User: The target is UPF0102 protein DHH42_05930 from Eubacteriales.

Target sequence: MRAEGIRGESLAEGYLKSKGYKIIGRNEKLMGIEVDLIATAPDGDVCFIEVKSRTTYSYGYALEAVTPAKIARYKRFINLYTQIHRLYDKTLRIDVIAVSGDDVEHIENVGG

Starting nanobody, numbered sequentially: DVQLVESGGGVVQPGGSLRLSCVASGYIDSDFILGWYRQAPGKEREKVAHILSSGSTGYADSAKGRFTISRDESKNTVYLQMNSLRPEDTAAYYCRASDRARLRMYWGQGTLVTVSS

Co-folded model of the target and the binder:
């Protein structure tokens, strides 16, 4: 993982904690699929989070970086992760956190 | 897709009771989690209660012992029975249906509950 990606994930984690999220996983890998952050939201939702760093390139790419193929990969990860951790009573969602400099944008529930 | 319509909100005195109803239209299967959430003025939305297709339920600490979530599958309706209401229960109450298989969430429009003397 590049140093900028590590910084982006640290900023995302700090943002999430400031909003009452509890981080329960970092860079988790199952079946060759890696999820950047996994967190429990204050309302109990379990969030599978893609962190995108956008330091110098352009605006708006958080949504563009989450392709249908990426969503499908996340869904496969979530299915197995759910079975391993027995999360059958939890609402699950895919979120994106876009980091630009020190700014953080959190886009909830991009999986649908 | 799923559409949710809440009803049953109103103005009640402290210590009173209300029953909220949430009628769902559309397909709901065993992969759904149904729940009630609320948002008081100036505060973040918070979970109140949920119910699984198995009938298993869960409650926020603030609701435990006073609120009961239940479901009538024949009417495709979820209820929240609210007893011993307090002024701090004043909020807009929202029904949510959460499709775990498709990772989709559906929200109702909300129904207002005001608890005041």
């Amino acid at each position: 993982m590049r140093a900028e990606g590590i910084r982006g994930e640290s900023l995302a984690e700090g943002y999430l904690k400031s909003k009452g999220y509890k981080i329960i996983g970092r860079n988790e890998k199952l079946m060759g699929i890696e999820v950047d952050l996994i967190a429990t939201a204050p309302d109990g939702d379990v969030c599978f989070i893609e962190v995108k760093s956008r330091t110098t390139y352009s605006y708006g790419y958080a949504l563009e970086a989450v392709t249908p193929a990426k969503i499908a990969r996340y869904k496969r990860f979530i299915n197995l992760y759910t079975q391993i951790h027995r999360l059958y009573d939890k609402t699950l969602r895919i979120d994106v956190i876009a980091v630009s400099g020190d700014d953080v944008e959190h886009i909830e529930n991009v999986g649908g | 897709d799923v559409q949710l319509v809440e009803s049953g909100g109103g103005v009640v005195q402290p210590g009173g009771s209300l029953r909220l109803s949430c009628v769902a239209s559309g397909y709901i299967d065993s992969d759904f989690i149904l729940g009630w959430y609320r948002q008081a003025p100036g505060k973040e939305r918070e979970k109140v209660a949920h119910i699984l297709s198995s009938g298993s339920t869960g409650y926020a600490d603030s609701a435990k012992g006073r609120f009961t979530i239940s479901r009538d599958e024949s009417k495709n309706t979820v209820y929240l029975q609210m007893n011993s209401l307090r002024p701090e229960d004043t909020a807009a109450y929202y029904c949510r249906a959460s499709d775990r298989a498709r990772l989709r969430m559906y929200w109702g429009q909300g129904t207002l509950v005001t608890v005041s003397s």

The structures and binding outcomes here are all predictions, with no measured affinities behind them.

What does R96T do in the first round?

Model: R96, in the binder's CDR3, forms a salt bridge with target D45 and both hydrogen-bonds to and rests against T91. Predicted affinity decreases sharply, and the variant has no reliable placement on the target. Threonine is short and neutral, so it probably cannot replace the pairing with D45. The starting design remains the parent.

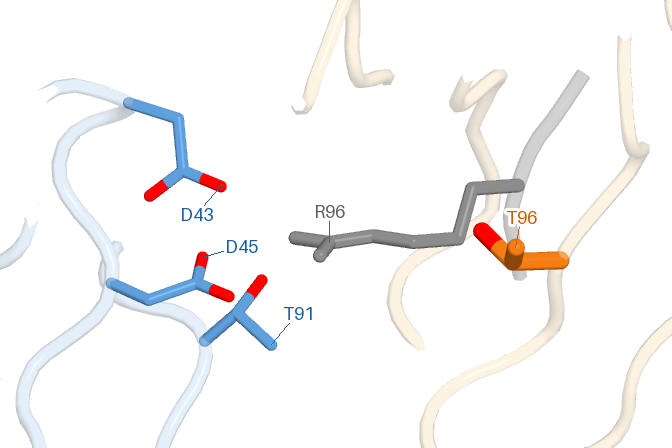
R96T near target D43, D45 and T91, with the old side chain gray, the new one orange and target residues blue. Throughout, dashed lines are the polar contacts of just the one model drawn; only those that persist from model to model count as bonds in the text.

User: What about L52Y?

Model: This CDR2 leucine lies against target D89. The variant is expected to be a much weaker binder, with no dependable pose. A bulky ring may not fit beside D89.

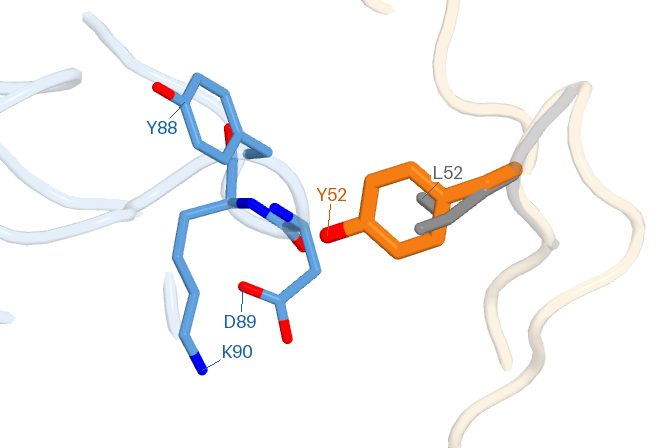
L52Y overlaid on the parent's pose, with target Y88, D89 and K90.

User: And R102K/L103R?

Model: In CDR3, R102 only grazes target K75, G111 and G112, while L103 sits against K75, L92 and I94. The pair ranks far lower, and its position is uncertain. Putting a positive charge beside a lysine and hydrophobic residues could be costly, though neither substitution is tested alone.

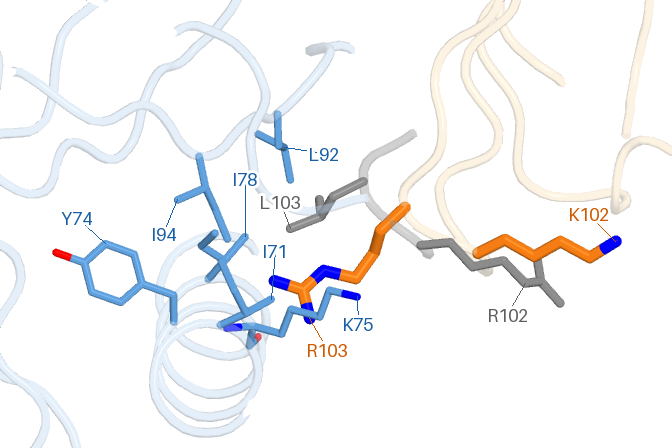
R102K/L103R overlaid on the parent's pose, with target residues including K75, L92 and I94.

User: How does L52F/R96H fare?

Model: It replaces the leucine on target D89 and the arginine that holds D45 and T91. This is predicted to impair binding severely, leaving no trustworthy pose. Either could be responsible: phenylalanine is bulky like tyrosine, and histidine is shorter than arginine and mostly uncharged.

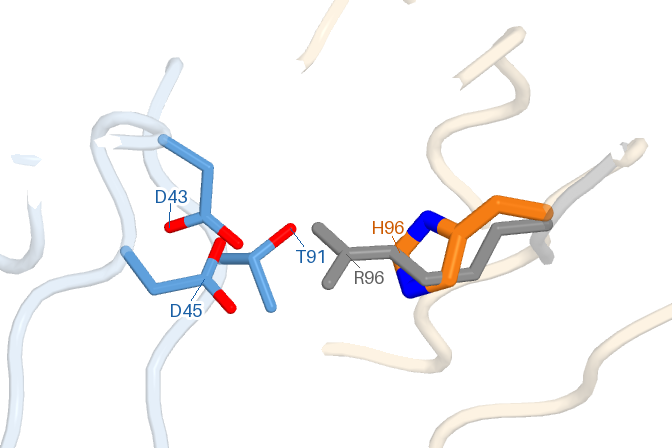
R96H overlaid on the parent's pose, with target D43, D45 and T91.

User: What happens with R100F?

Model: R100, in CDR3, hydrogen-bonds to the backbone of target L87 and K90 and leans on Y88. Predicted affinity decreases steeply, and no clear binding mode emerges. A phenyl ring cannot donate hydrogen bonds, which likely leaves that target loop unanchored.

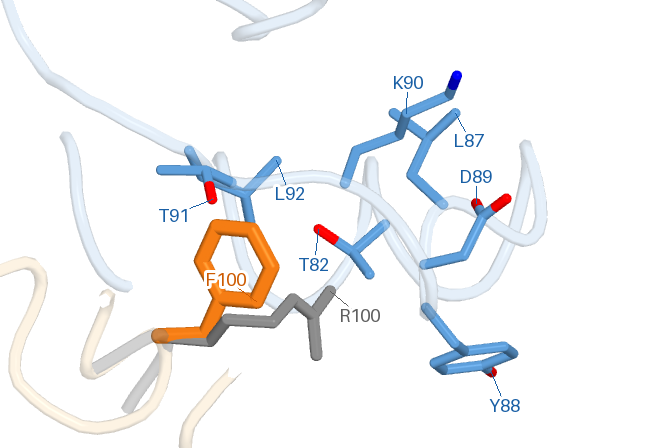
R100F overlaid on the parent's pose, with target residues including L87, Y88 and K90.

User: What does I33T do?

Model: I33, in CDR1, lies against target D89 and K90. The variant ranks lower. Threonine merely brushes target T91, and binder S98 stops packing against that residue. A smaller, more polar side chain probably covers the loop less well.

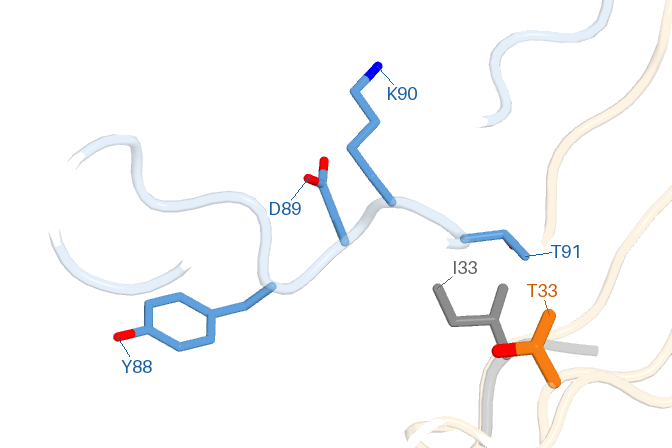
I33T with target Y88, D89, K90 and T91.

User: And I33L?

Model: The same isoleucine on target D89 and K90 becomes its isomer. This is predicted to improve binding, making I33L the new parent. Leucine touches only K90, and framework Y37 loses its contact with target D43, so the contacts do not explain the gain. Leucine's shape may simply suit the hydrocarbon stretch of K90.

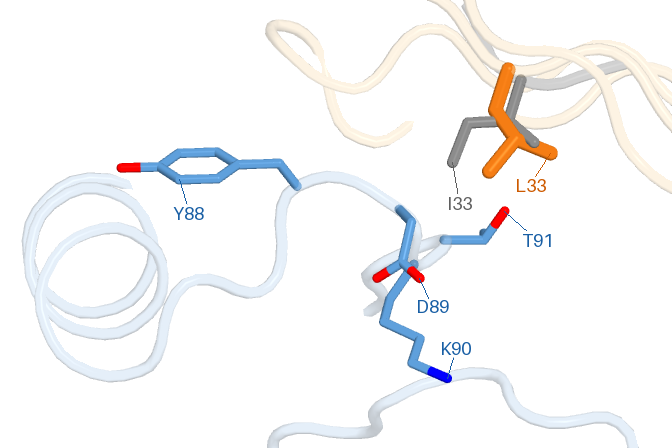
I33L with target Y88, D89, K90 and T91.

User: What comes of S98A/A101Y?

Model: Both are in CDR3, where S98 nestles against target T91 and hydrogen-bonds to it, and A101 has no consistent contact. The result is expected to be a far weaker binder, without a settled pose. Losing the serine hydroxyl is a plausible cause, but the added tyrosine could also disturb the loop.

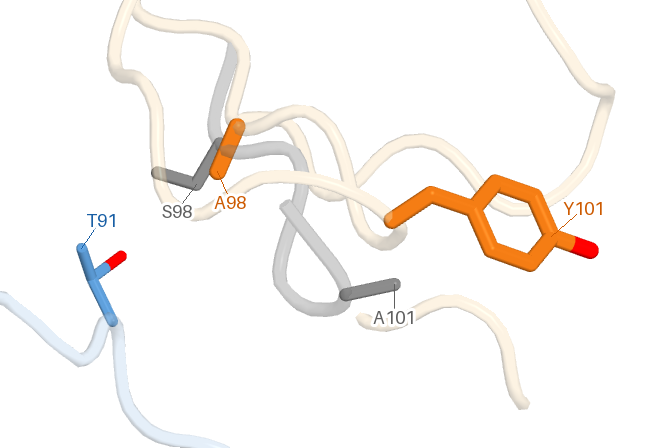
S98A/A101Y overlaid on the parent's pose, with target T91.

User: How about L33V/S54T?

Model: L33 rests on target K90, while S54 in CDR2 makes no lasting contact. The combination ranks much lower. V33 shifts to target T91, and T54 still makes no steady contact. Binder R100 gains a hydrogen bond to the Y88 backbone, but R96 loses its packing on T91 and S98 its hydrogen bond there. That loosened hold on T91 may explain the drop, though the substitutions cannot be separated.

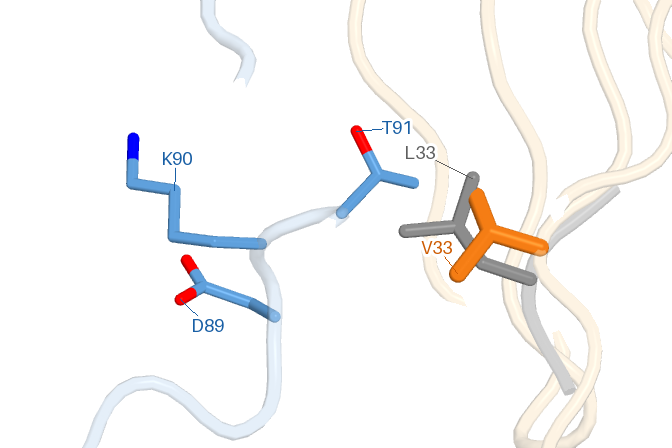
L33V with target D89, K90 and T91.

User: What does R100K do?

Model: Lysine replaces the arginine that packs against target Y88 and bonds to the L87 and K90 backbone. It is predicted to diminish binding greatly. K100 hydrogen-bonds to the Y88 backbone instead. Positive charge alone appears insufficient, perhaps because arginine's broad guanidinium group can bridge backbone oxygens that lysine's amine cannot.

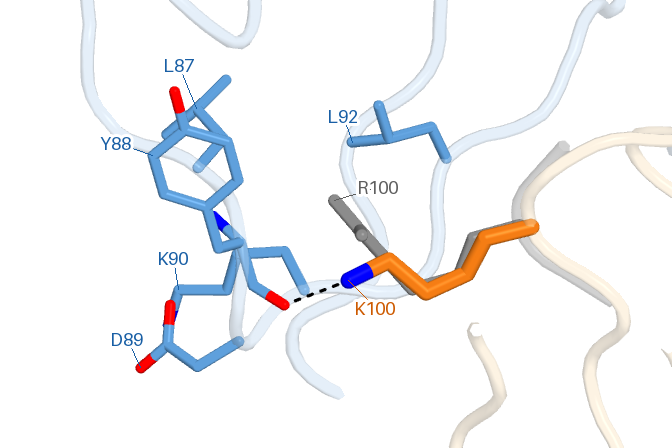
R100K with target L87, Y88, D89, K90 and L92.

User: And R96L/S98R?

Model: Both original residues hydrogen-bond to target T91, and R96 also pairs with D45. Predicted affinity decreases drastically, and the pose becomes unreliable. Leucine offers no polar group, and an arginine at 98 may be too large or misplaced to compensate.

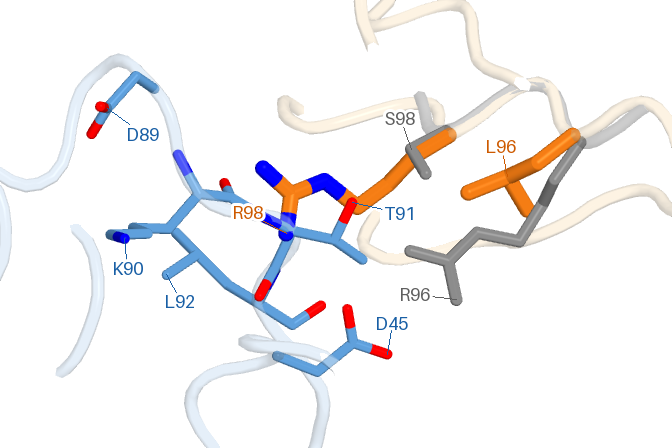
R96L/S98R overlaid on the parent's pose, with target residues including D45 and T91.

User: What about R100E?

Model: An acid takes over from the arginine that engages target L87, Y88 and K90. The design ranks far below the parent and cannot be placed with confidence. Glutamate's carboxylate would likely repel the backbone oxygens that accept arginine's hydrogen bonds.

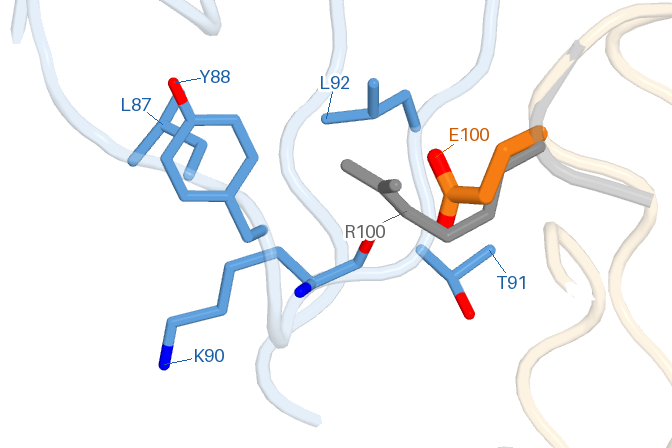
R100E overlaid on the parent's pose, with target residues including L87, Y88 and K90.

User: And R100V?

Model: The arginine reaching to target L87, Y88 and K90 gives way to a small hydrophobic residue. A much weaker binder is expected, with an ill-defined pose. Valine presumably lacks both the length and the hydrogen-bond donors for this loop.

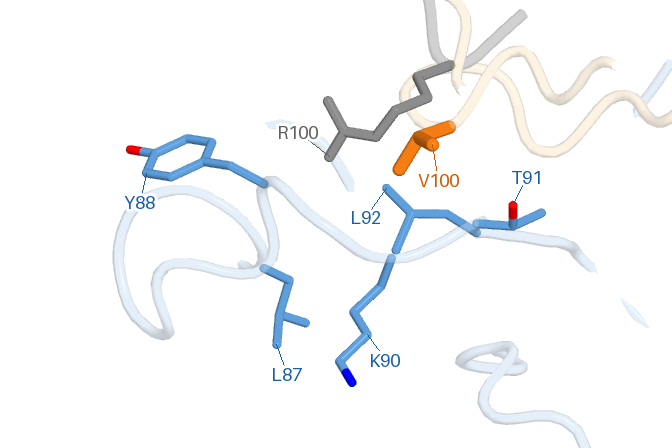
R100V overlaid on the parent's pose, with target residues including L87, Y88 and K90.

User: How does L33V/S98D turn out?

Model: L33 covers target K90, and S98 bonds to neighboring T91. Changing both is predicted to impair binding heavily, and no firm pose results. Valine shortens the hydrophobic contact, while aspartate crowds a charge against T91; either or both could matter.

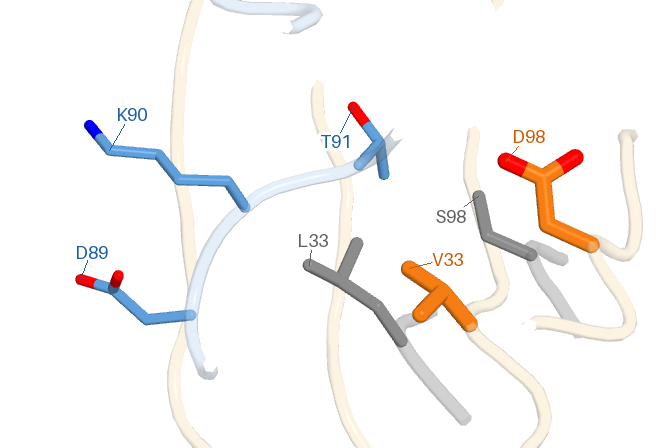
L33V/S98D with target D89, K90 and T91.

User: What does L103F/R104F do?

Model: In CDR3, L103 sits against target K75, L92 and I94, and R104 against G112. The pair is predicted to boost binding and joins I33L in the parent. F103 keeps K75 and L92, trading I94 for the helix residues I78 and N79. F104 spreads across N109, G111 and G112. Binder R102 gains a backbone-to-backbone hydrogen bond with G112, and Y37 regains D43, although R96 now lies near the like-charged target R93. The rings probably cover more of the helix and the glycine-rich tail, but neither can be credited alone.

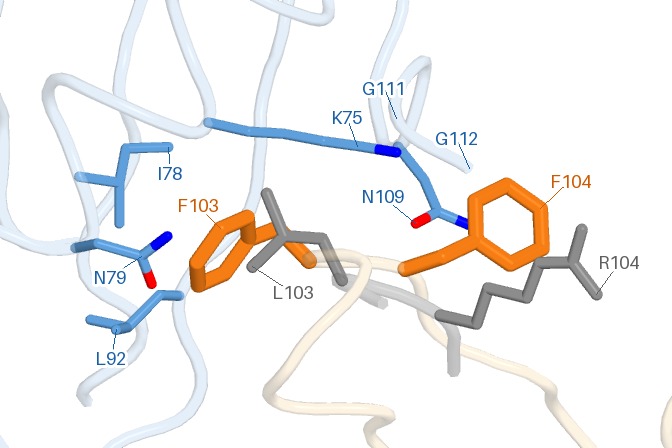
L103F/R104F with target K75, I78, N79, L92, N109, G111 and G112.

User: What happens with R100N?

Model: In this parent, R100 still bonds to the backbone of target L87 and K90 and rests on Y88. Predicted affinity decreases substantially. N100 bonds to the K90 and L92 backbone and packs against L92, giving up L87 and Y88. Binder L33 and H50 now touch target D89, but binder K47 approaches the similarly charged K90, and R102 loses its hold on G112. R96 also moves away from target R93. The shorter side chain seems to reseat the whole nanobody less favorably.

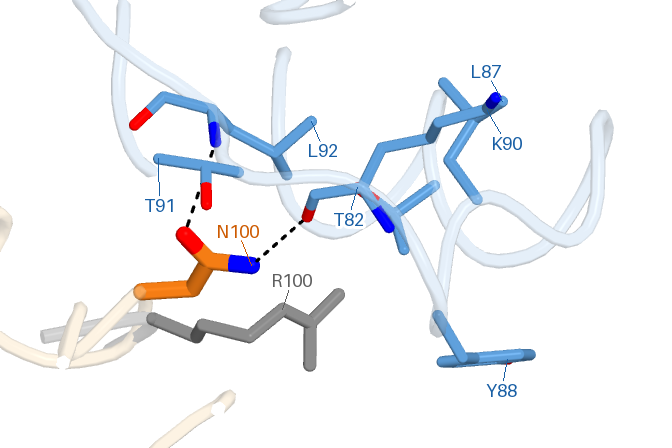
R100N with target T82, L87, Y88, K90, T91 and L92.

User: And S98T?

Model: S98 fits against target T91 and hydrogen-bonds to it. With threonine, the design ranks far lower and has no credible pose. The hydroxyl is retained, so the extra methyl group may crowd the site or turn that hydroxyl away.

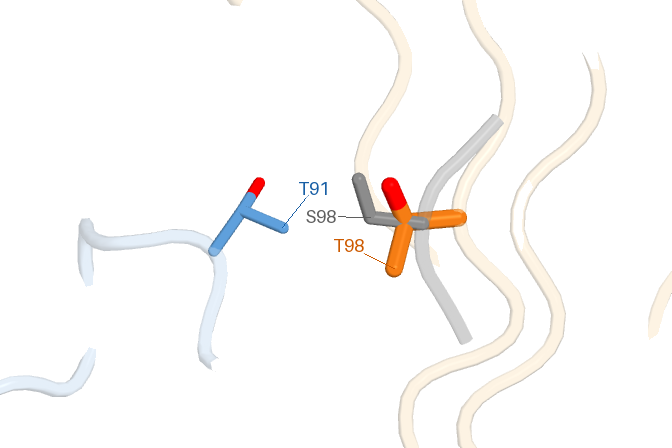
S98T with target T91.

User: What about R100I/R102Q?

Model: R100 holds target L87, Y88 and K90, while R102 lies on G112 and bonds to it through the backbone. The variant is expected to be a far weaker binder, its placement unresolved. Losing R100 could suffice, judging by earlier rounds, so this says little about glutamine at 102.

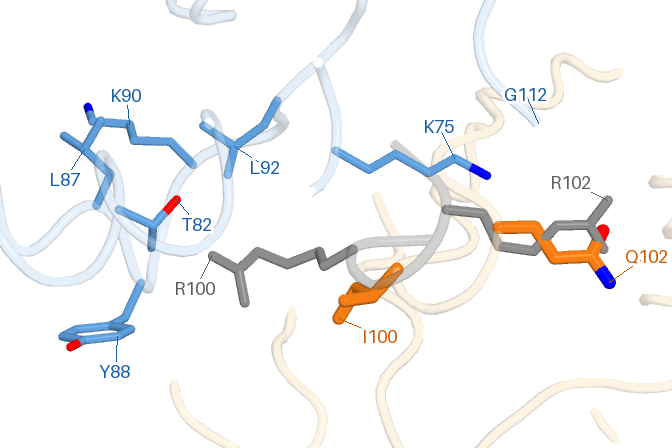
R100I/R102Q overlaid on the parent's pose, with target residues including L87, Y88, K90 and G112.

User: How does L33F/S98G fare?

Model: These replace the leucine on target K90 and the serine bonded to T91. Together they are predicted to diminish binding markedly, with no convincing pose. Phenylalanine may be oversized, and glycine removes the hydroxyl while making CDR3 more flexible; their separate effects are unknown.

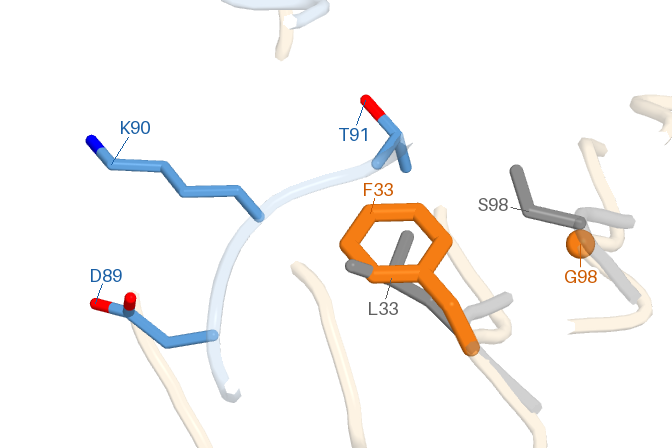
L33F/S98G with target D89, K90 and T91.

User: Which design is best overall, and what does this target want?

Model: The best carries I33L/L103F/R104F. It is expected to be a much stronger binder than the starting nanobody, and its interface is confidently predicted.

Final sequence: DVQLVESGGGVVQPGGSLRLSCVASGYIDSDFLLGWYRQAPGKEREKVAHILSSGSTGYADSAKGRFTISRDESKNTVYLQMNSLRPEDTAAYYCRASDRARFFMYWGQGTLVTVSS

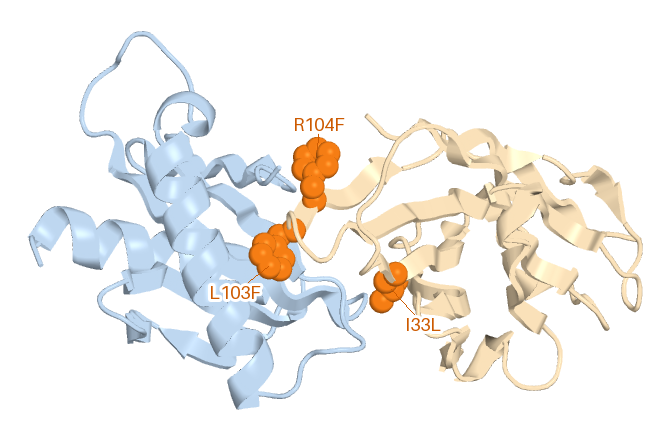
The final complex, with the target pale blue, the binder pale orange and side chains that differ from the start as orange spheres.

The predictions favor a CDR3 with precisely placed polar groups: R96 to pair with target D45 and bond to T91, a small S98 against T91, and R100 to reach the L87 and K90 backbone. Further along, they favor the aromatic pair, with F103 on target K75, I78, N79 and L92, and F104 on N109, G111 and G112.

Leucine is the preferred residue among those tried at binder positions 33 and 52, against target K90 and D89 respectively. Binder M105 on target T91, R93 and N109, and Y37 on D43, also contribute contacts but are never varied.

The changes to avoid, by these predictions, are replacing R96 or R100, putting threonine at 33, and adding a ring at 52. Arginine at 103 is suspect, though tried only in combination. Even the conservative R100K and S98T carry large predicted penalties, suggesting that this target demands the right side-chain shape as well as the right chemistry.